The target is dihydrofolate reductase from Halobacteria: MAGDSASSMEIALIAAVAENRVIGDDGGMPWHYPADLAHFKETTMGHPVIMGRVTYESIAGQLGGPLPGRTNVVVTRSGVDAPDEVVQVGSVDAAVEAAAEVAAETGAETAFVAGGATVYEAFLDRADRLVLTEVPGEPEGDTRFPERDPAAWTEVEREREGELSFVTYERR

The starting design is a 64-residue minibinder: RSLEEEFFAFFDENYPRSAPEFRAIVLDGSLSVAEKAQAIRERFGDDAEVAVLSLNQYEYQVNR

Modelled complex:
């Protein structure tokens, strides 16, 4: 039985991505789609969520604390001011290990990676799925979702909601 | 439709119990964005995450 939970945990990147791959601008979002925020909450609830320091600080500053109901795993070498329940790790490997331990304890099958751009880049080669919200338009922005080889990924699910498409890709 | 109309329509449909108070907070011209966010955090429990993050996205769009 040893190792089953860790070896069965999937890694999924979750992001809202504009047509020009913009995912953010100067600490904010260059769009407002509450349906996407609801989708993020519903999709990630009960799962470990891996993020970089800037993403964590932005979310926690707005909410007054970490994402509730989800173990927040923050990848940072310098640390972050956070409650004890926030897991801080210094590397991609340590983040995966921490997320797997949480998943084993809770029965969660997926760890989500919630950005920012550097963290998406660092986890892309490990990801089993991309859970993307395709946002219309080409807003100005200073951070982008990494380019990927379209031959490496297969669209397996698409659901439209208003202007948004919620799309899941799996690694071939 | 206007940004305001789209923003509130989502909450009317998906958070009907919270939507009237949410609207009153968001439209209160006497409150700063930070004061609106704090009021939402104090009042809306499980609804607060989507509501606070949505407020900040909305305010970014209105002010750019």

The site on the target combines a loop carrying M29, W31 and H32, a helix running through P34, L37 and K41, and a neighboring patch around Q62, L63 and R70. The binder faces it with helix 4, joined by parts of helices 1 and 3. All structures and outcomes here are computed predictions, and no binding has been measured.

Problem: What does S54I, in the binder's helix 4, do?

Solution: It is predicted to impair binding. Both side chains rest against target P34, but with isoleucine, binder L3 and F11 lose their contacts, and binder Q57 trades its hydrogen bond to the target's Y33 backbone for one to H32. The bulkier, branched residue may shift how the helices sit.

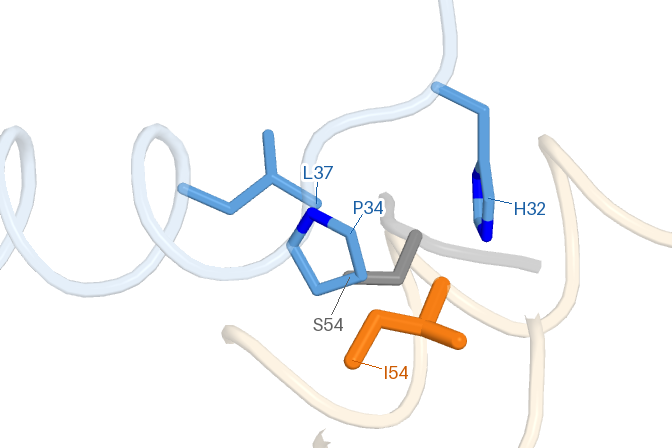
S54I is shown near target H32, P34 and L37, with the old side chain gray, the new one orange and the target's residues blue. Here and below, any dashes link polar atoms that lie close in one sampled model; the text counts only contacts that most of the models share.

Problem: How does V52Q, on the same helix, fare?

Solution: It comes out behind in the prediction. Valine touches target Q62 and L63, whereas glutamine keeps only L63. A compact, nonpolar side chain probably suits this patch better than a long, polar one.

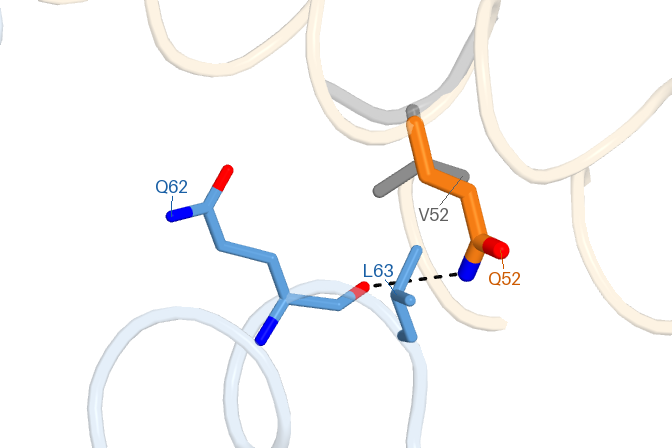
V52Q is shown beside target Q62 and L63.

Problem: What follows from Q61V, near the end of helix 4?

Solution: The replacement is predicted to be beneficial and is carried forward. Valine gives up glutamine's hydrogen bond to the target's P30 backbone but stays against W31 and H32. A small hydrophobic group may suit those rings, and an exposed hydrogen bond can be worth little because water competes for it.

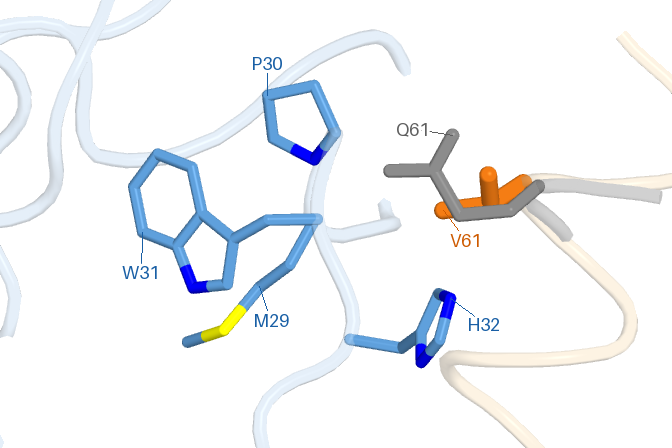
Q61V appears with target M29, P30, W31 and H32.

Problem: With V61 in place, what is the effect of N56L in helix 4?

Solution: It is predicted to be neutral and is not kept. Leucine still lies against target Q62 but cannot form asparagine's hydrogen bond to it, which suggests that this bond contributes little.

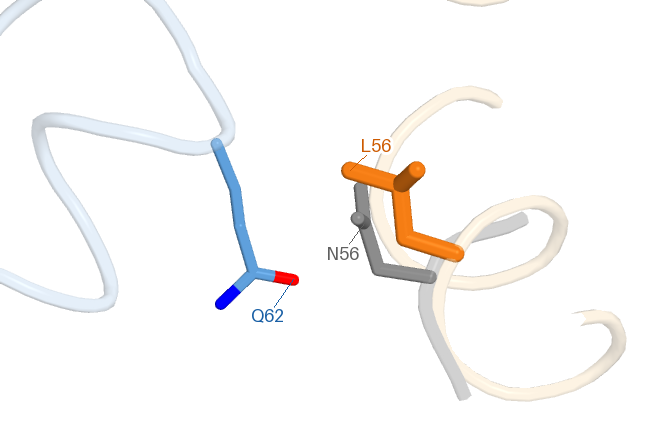
N56L is shown next to target Q62.

Problem: How does Y60L, late in helix 4, compare with the best design so far?

Solution: The variant is predicted to bind more weakly. Tyrosine hydrogen-bonds to target D25, including its backbone, and lies along G28, M29 and P30. Leucine, shorter and without a hydroxyl, makes no lasting contact with the target.

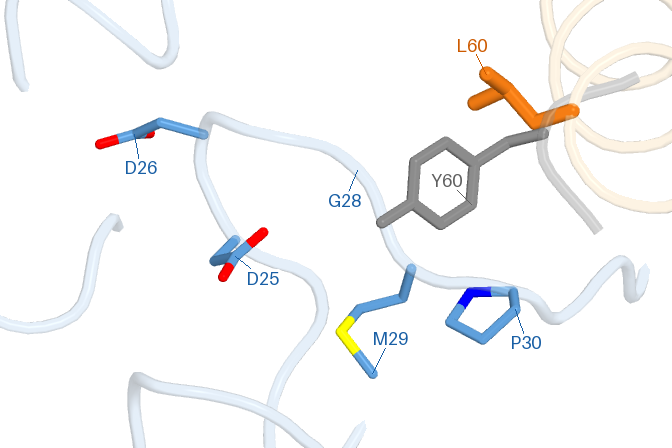
Y60L appears with target D25, G28, M29 and P30.

Problem: Back at binder position 52, what does V52N do?

Solution: It is expected to reduce affinity. Asparagine only grazes target Q62 and L63, where valine sits snugly. Since both a short and a long amide fall behind, polarity is a likelier cause than length.

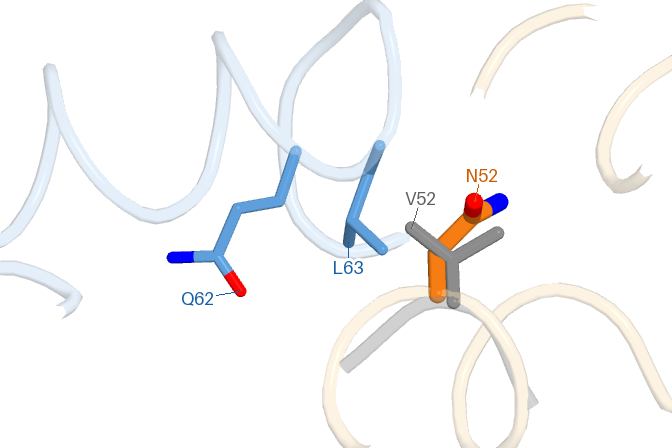
V52N is drawn with target Q62 and L63.

Problem: What happens with L53V, in the middle of helix 4?

Solution: It comes out far behind in the prediction. Leucine spans target L37, Q62 and L63, while valine reaches only L37, and binder F7, Q57 and V61 also lose contacts. Hydrophobic character alone seems insufficient without the reach to bridge the site.

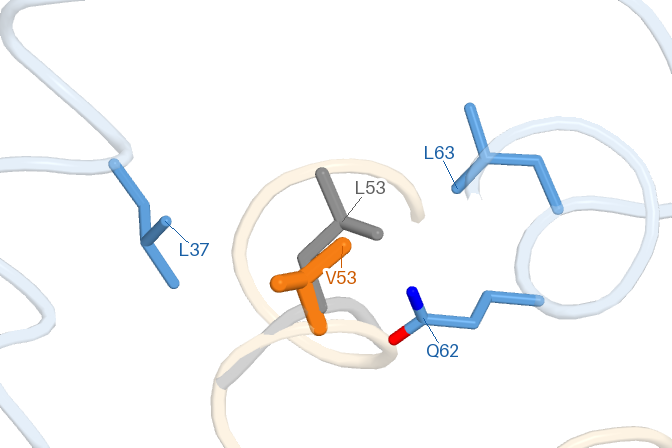
L53V is shown among target L37, Q62 and L63.

Problem: How does the design respond to S54A?

Solution: The prediction is essentially unchanged, and serine stays. Alanine only brushes target P34 and L37, and binder N56 loses its hydrogen bond to target Q62. Set beside S54I, this suggests that small size matters more here than the hydroxyl.

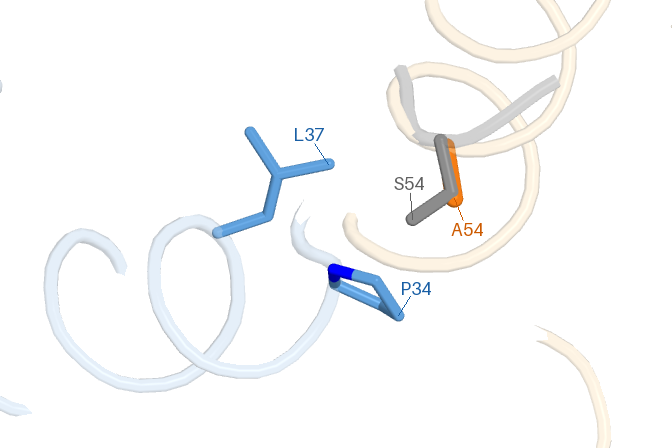
S54A appears beside target P34 and L37.

Problem: What does L53K do?

Solution: It is predicted to impair binding severely. The variant cannot be placed reliably on the target, so its contacts are unknown. Plausibly, burying a charge where leucine meets the target's hydrophobic L37 and L63 costs too much.

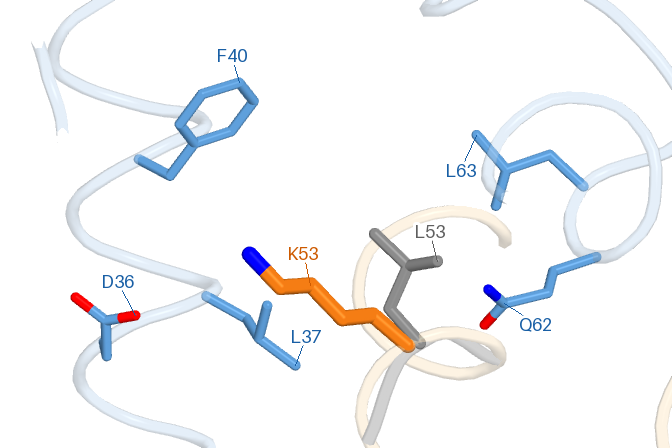
L53K is overlaid on the earlier design's pose, near target L37, F40, Q62 and L63.

Problem: What comes of F44L+N56L, in helices 3 and 4?

Solution: The pair is predicted to improve binding, and both replacements are kept. Neither side chain at binder position 44 steadily touches the target, and L56 again meets target Q62 without a hydrogen bond. Binder R41 gains a hydrogen bond to the target's L63 backbone, and the backbone of binder S54 gains one to target H32, while binder F7 and F11 leave target P34. Because N56L alone is neutral, F44L appears to matter, by itself or in combination, perhaps by adjusting the binder's internal packing.

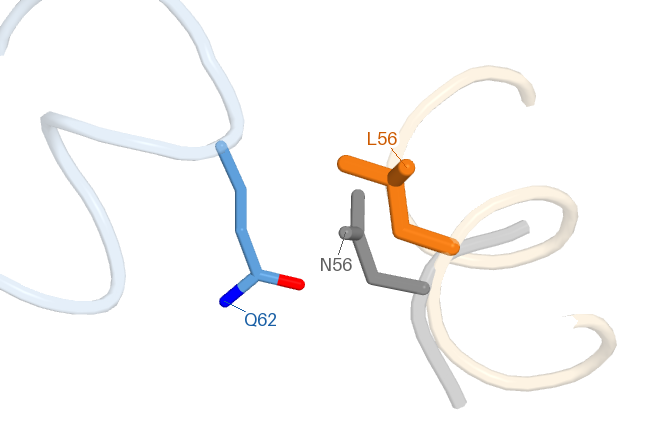
N56L is drawn against target Q62.

Problem: Turning to helix 1, what is the effect of F7M?

Solution: It is expected to enhance affinity and joins the best design so far. Methionine contacts target H32 as phenylalanine does, and binder S54 gains a further hydrogen bond to that histidine. The flexible side chain may let H32 settle more favorably.

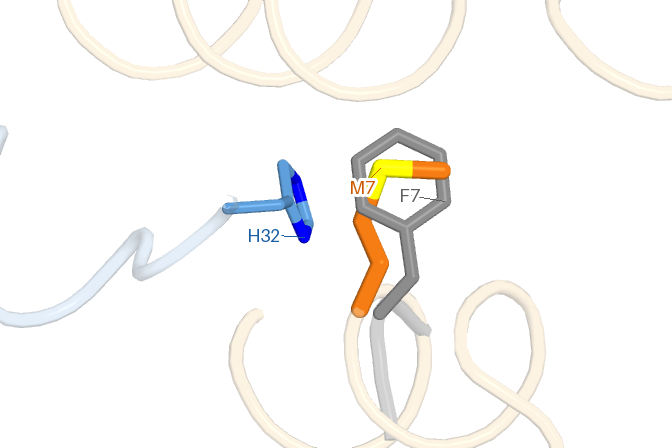
F7M is shown with target H32.

Problem: How does F10E+Y58E, in helices 1 and 4, fare?

Solution: It is predicted to be strongly deleterious. The glutamates retain the aromatic residues' partners, target P34 and A35 for position 10 and target H32 for position 58. However, E10 sits near the target's negatively charged E161, and binder R41 and Q57 lose contacts. Repulsion and lost aromatic surface may both contribute, but the trial cannot separate the replacements.

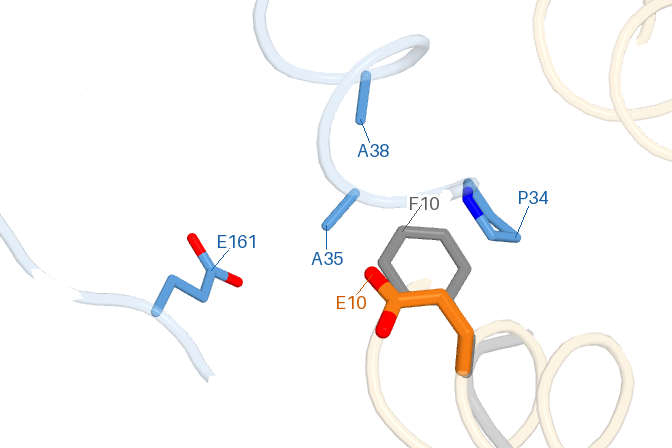
F10E appears with target P34, A35, A38 and E161.

Problem: What about F10M?

Solution: This variant comes out behind in the prediction. Methionine keeps target P34 but loses A35, and new contacts from binder M7 and Y15 do not compensate. A broad, rigid ring may cover the start of this target helix better.

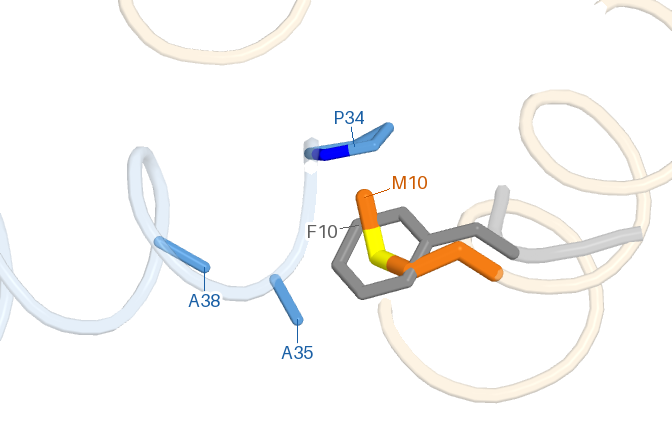
F10M is drawn near target P34, A35 and A38.

Problem: Returning to helix 4, what does Y60T do?

Solution: It comes out level in the prediction, and tyrosine stays. Threonine only skims target M29, whereas tyrosine lies against G28 and M29. In the best design so far, tyrosine already lacks its earlier hydrogen bonds to target D25, which may explain why removing it costs less than in the Y60L trial.

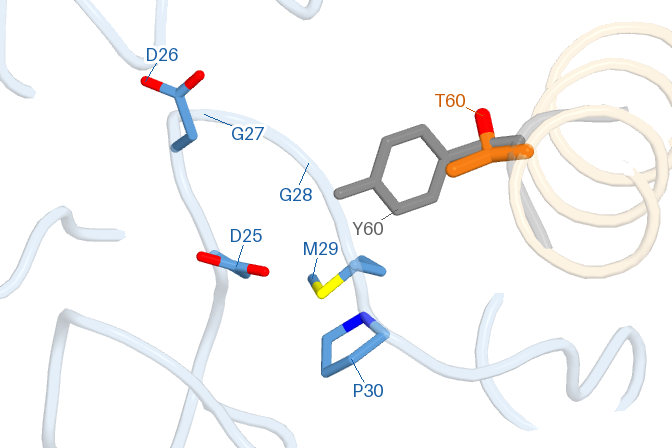
Y60T is shown along the target loop from D25 to P30.

Problem: What is the effect of S54M?

Solution: Binding is predicted to weaken. Methionine preserves the contact with target P34 and the bond from its own backbone to target H32, but loses serine's side-chain hydrogen bond to H32. With alanine tolerated earlier and isoleucine not, bulk is the likely common problem.

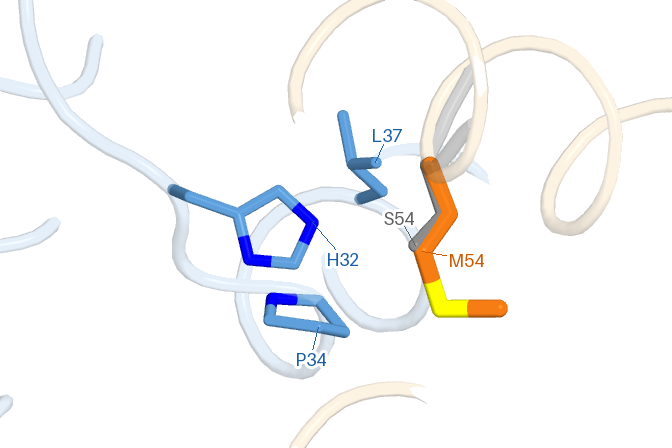
S54M appears among target H32, P34 and L37.

Problem: What results from M7L+R41H, in helices 1 and 3?

Solution: The pair is expected to reduce affinity sharply. Leucine keeps methionine's contact with target H32. Arginine hydrogen-bonds to the target backbone at G61, Q62 and L63, whereas histidine scarcely reaches L63, and binder F10, D46 and S54 also lose interactions. Arginine's long, positive side chain suits the exposed carbonyls at a helix end, so its loss is a plausible cause, though neither replacement is tested alone.

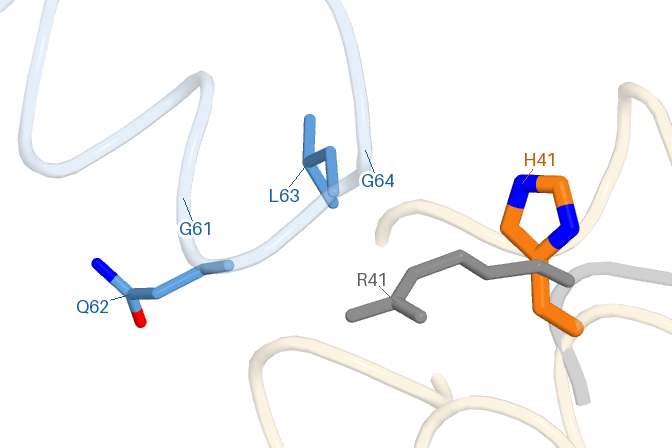
R41H is shown beside target G61, Q62, L63 and G64.

Problem: How does E49Y+Q57I, both in helix 4, compare?

Solution: It falls far behind in the prediction, with no dependable placement on the target. Before the change, E49 forms a salt bridge with target R70 and touches K41 and L63, while Q57 lies against target W31 and H32 and hydrogen-bonds to the Y33 backbone. Tyrosine lacks the charge and isoleucine the amide, so either loss, or both, could be responsible.

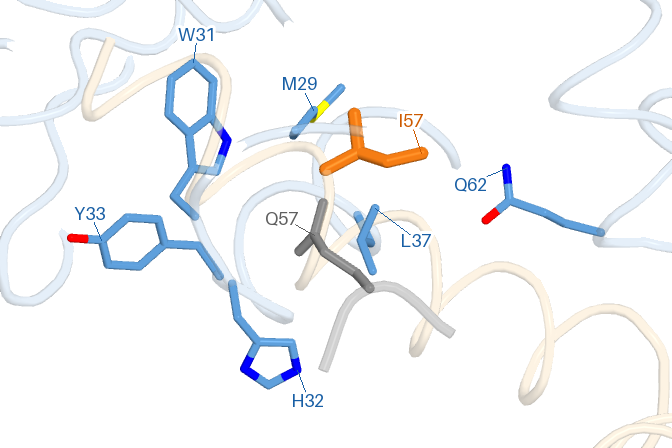
Q57I is overlaid on the earlier design's pose, near target M29, W31, H32 and Y33.

The best design overall carries F7M+F44L+N56L+Q61V and is predicted, with a confidently modelled interface, to bind far more tightly than the start: RSLEEEMFAFFDENYPRSAPEFRAIVLDGSLSVAEKAQAIRERLGDDAEVAVLSLLQYEYVVNR

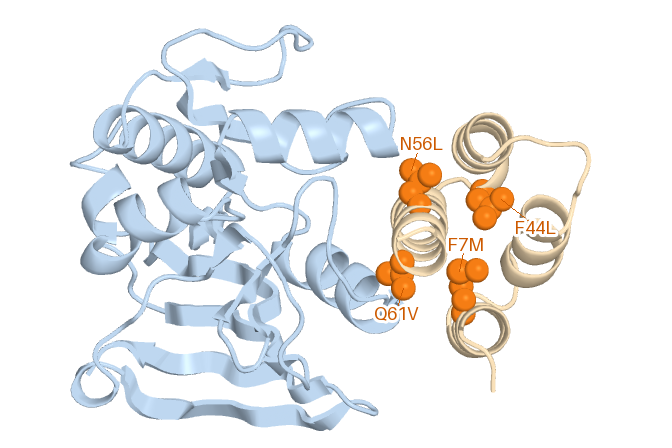
The final complex is shown with the target pale blue, the binder pale orange and the side chains that differ from the start as orange spheres.

The predictions favor a binder whose helix 4 has a hydrophobic center, with L53 bridging target L37, Q62 and L63, a compact nonpolar residue at 52 and a small one at 54. Around it they favor keeping the polar links from R41 to the target's G61–L63 backbone, E49 to target R70 and Q57 to the target's Y33 backbone, although that evidence comes from paired replacements.

At the edges, the preferred binder residues are methionine at 7 against target H32, phenylalanine at 10 over target P34 and A35, and valine at 61 against target W31. Leucines at binder positions 44 and 56 are favored together, while the value of tyrosine at 60 seems to depend on the rest of the design. The predictions argue against shortening or charging position 53, placing an amide at 52 or adding bulk at 54, and, less certainly, against bringing a negative charge near target E161.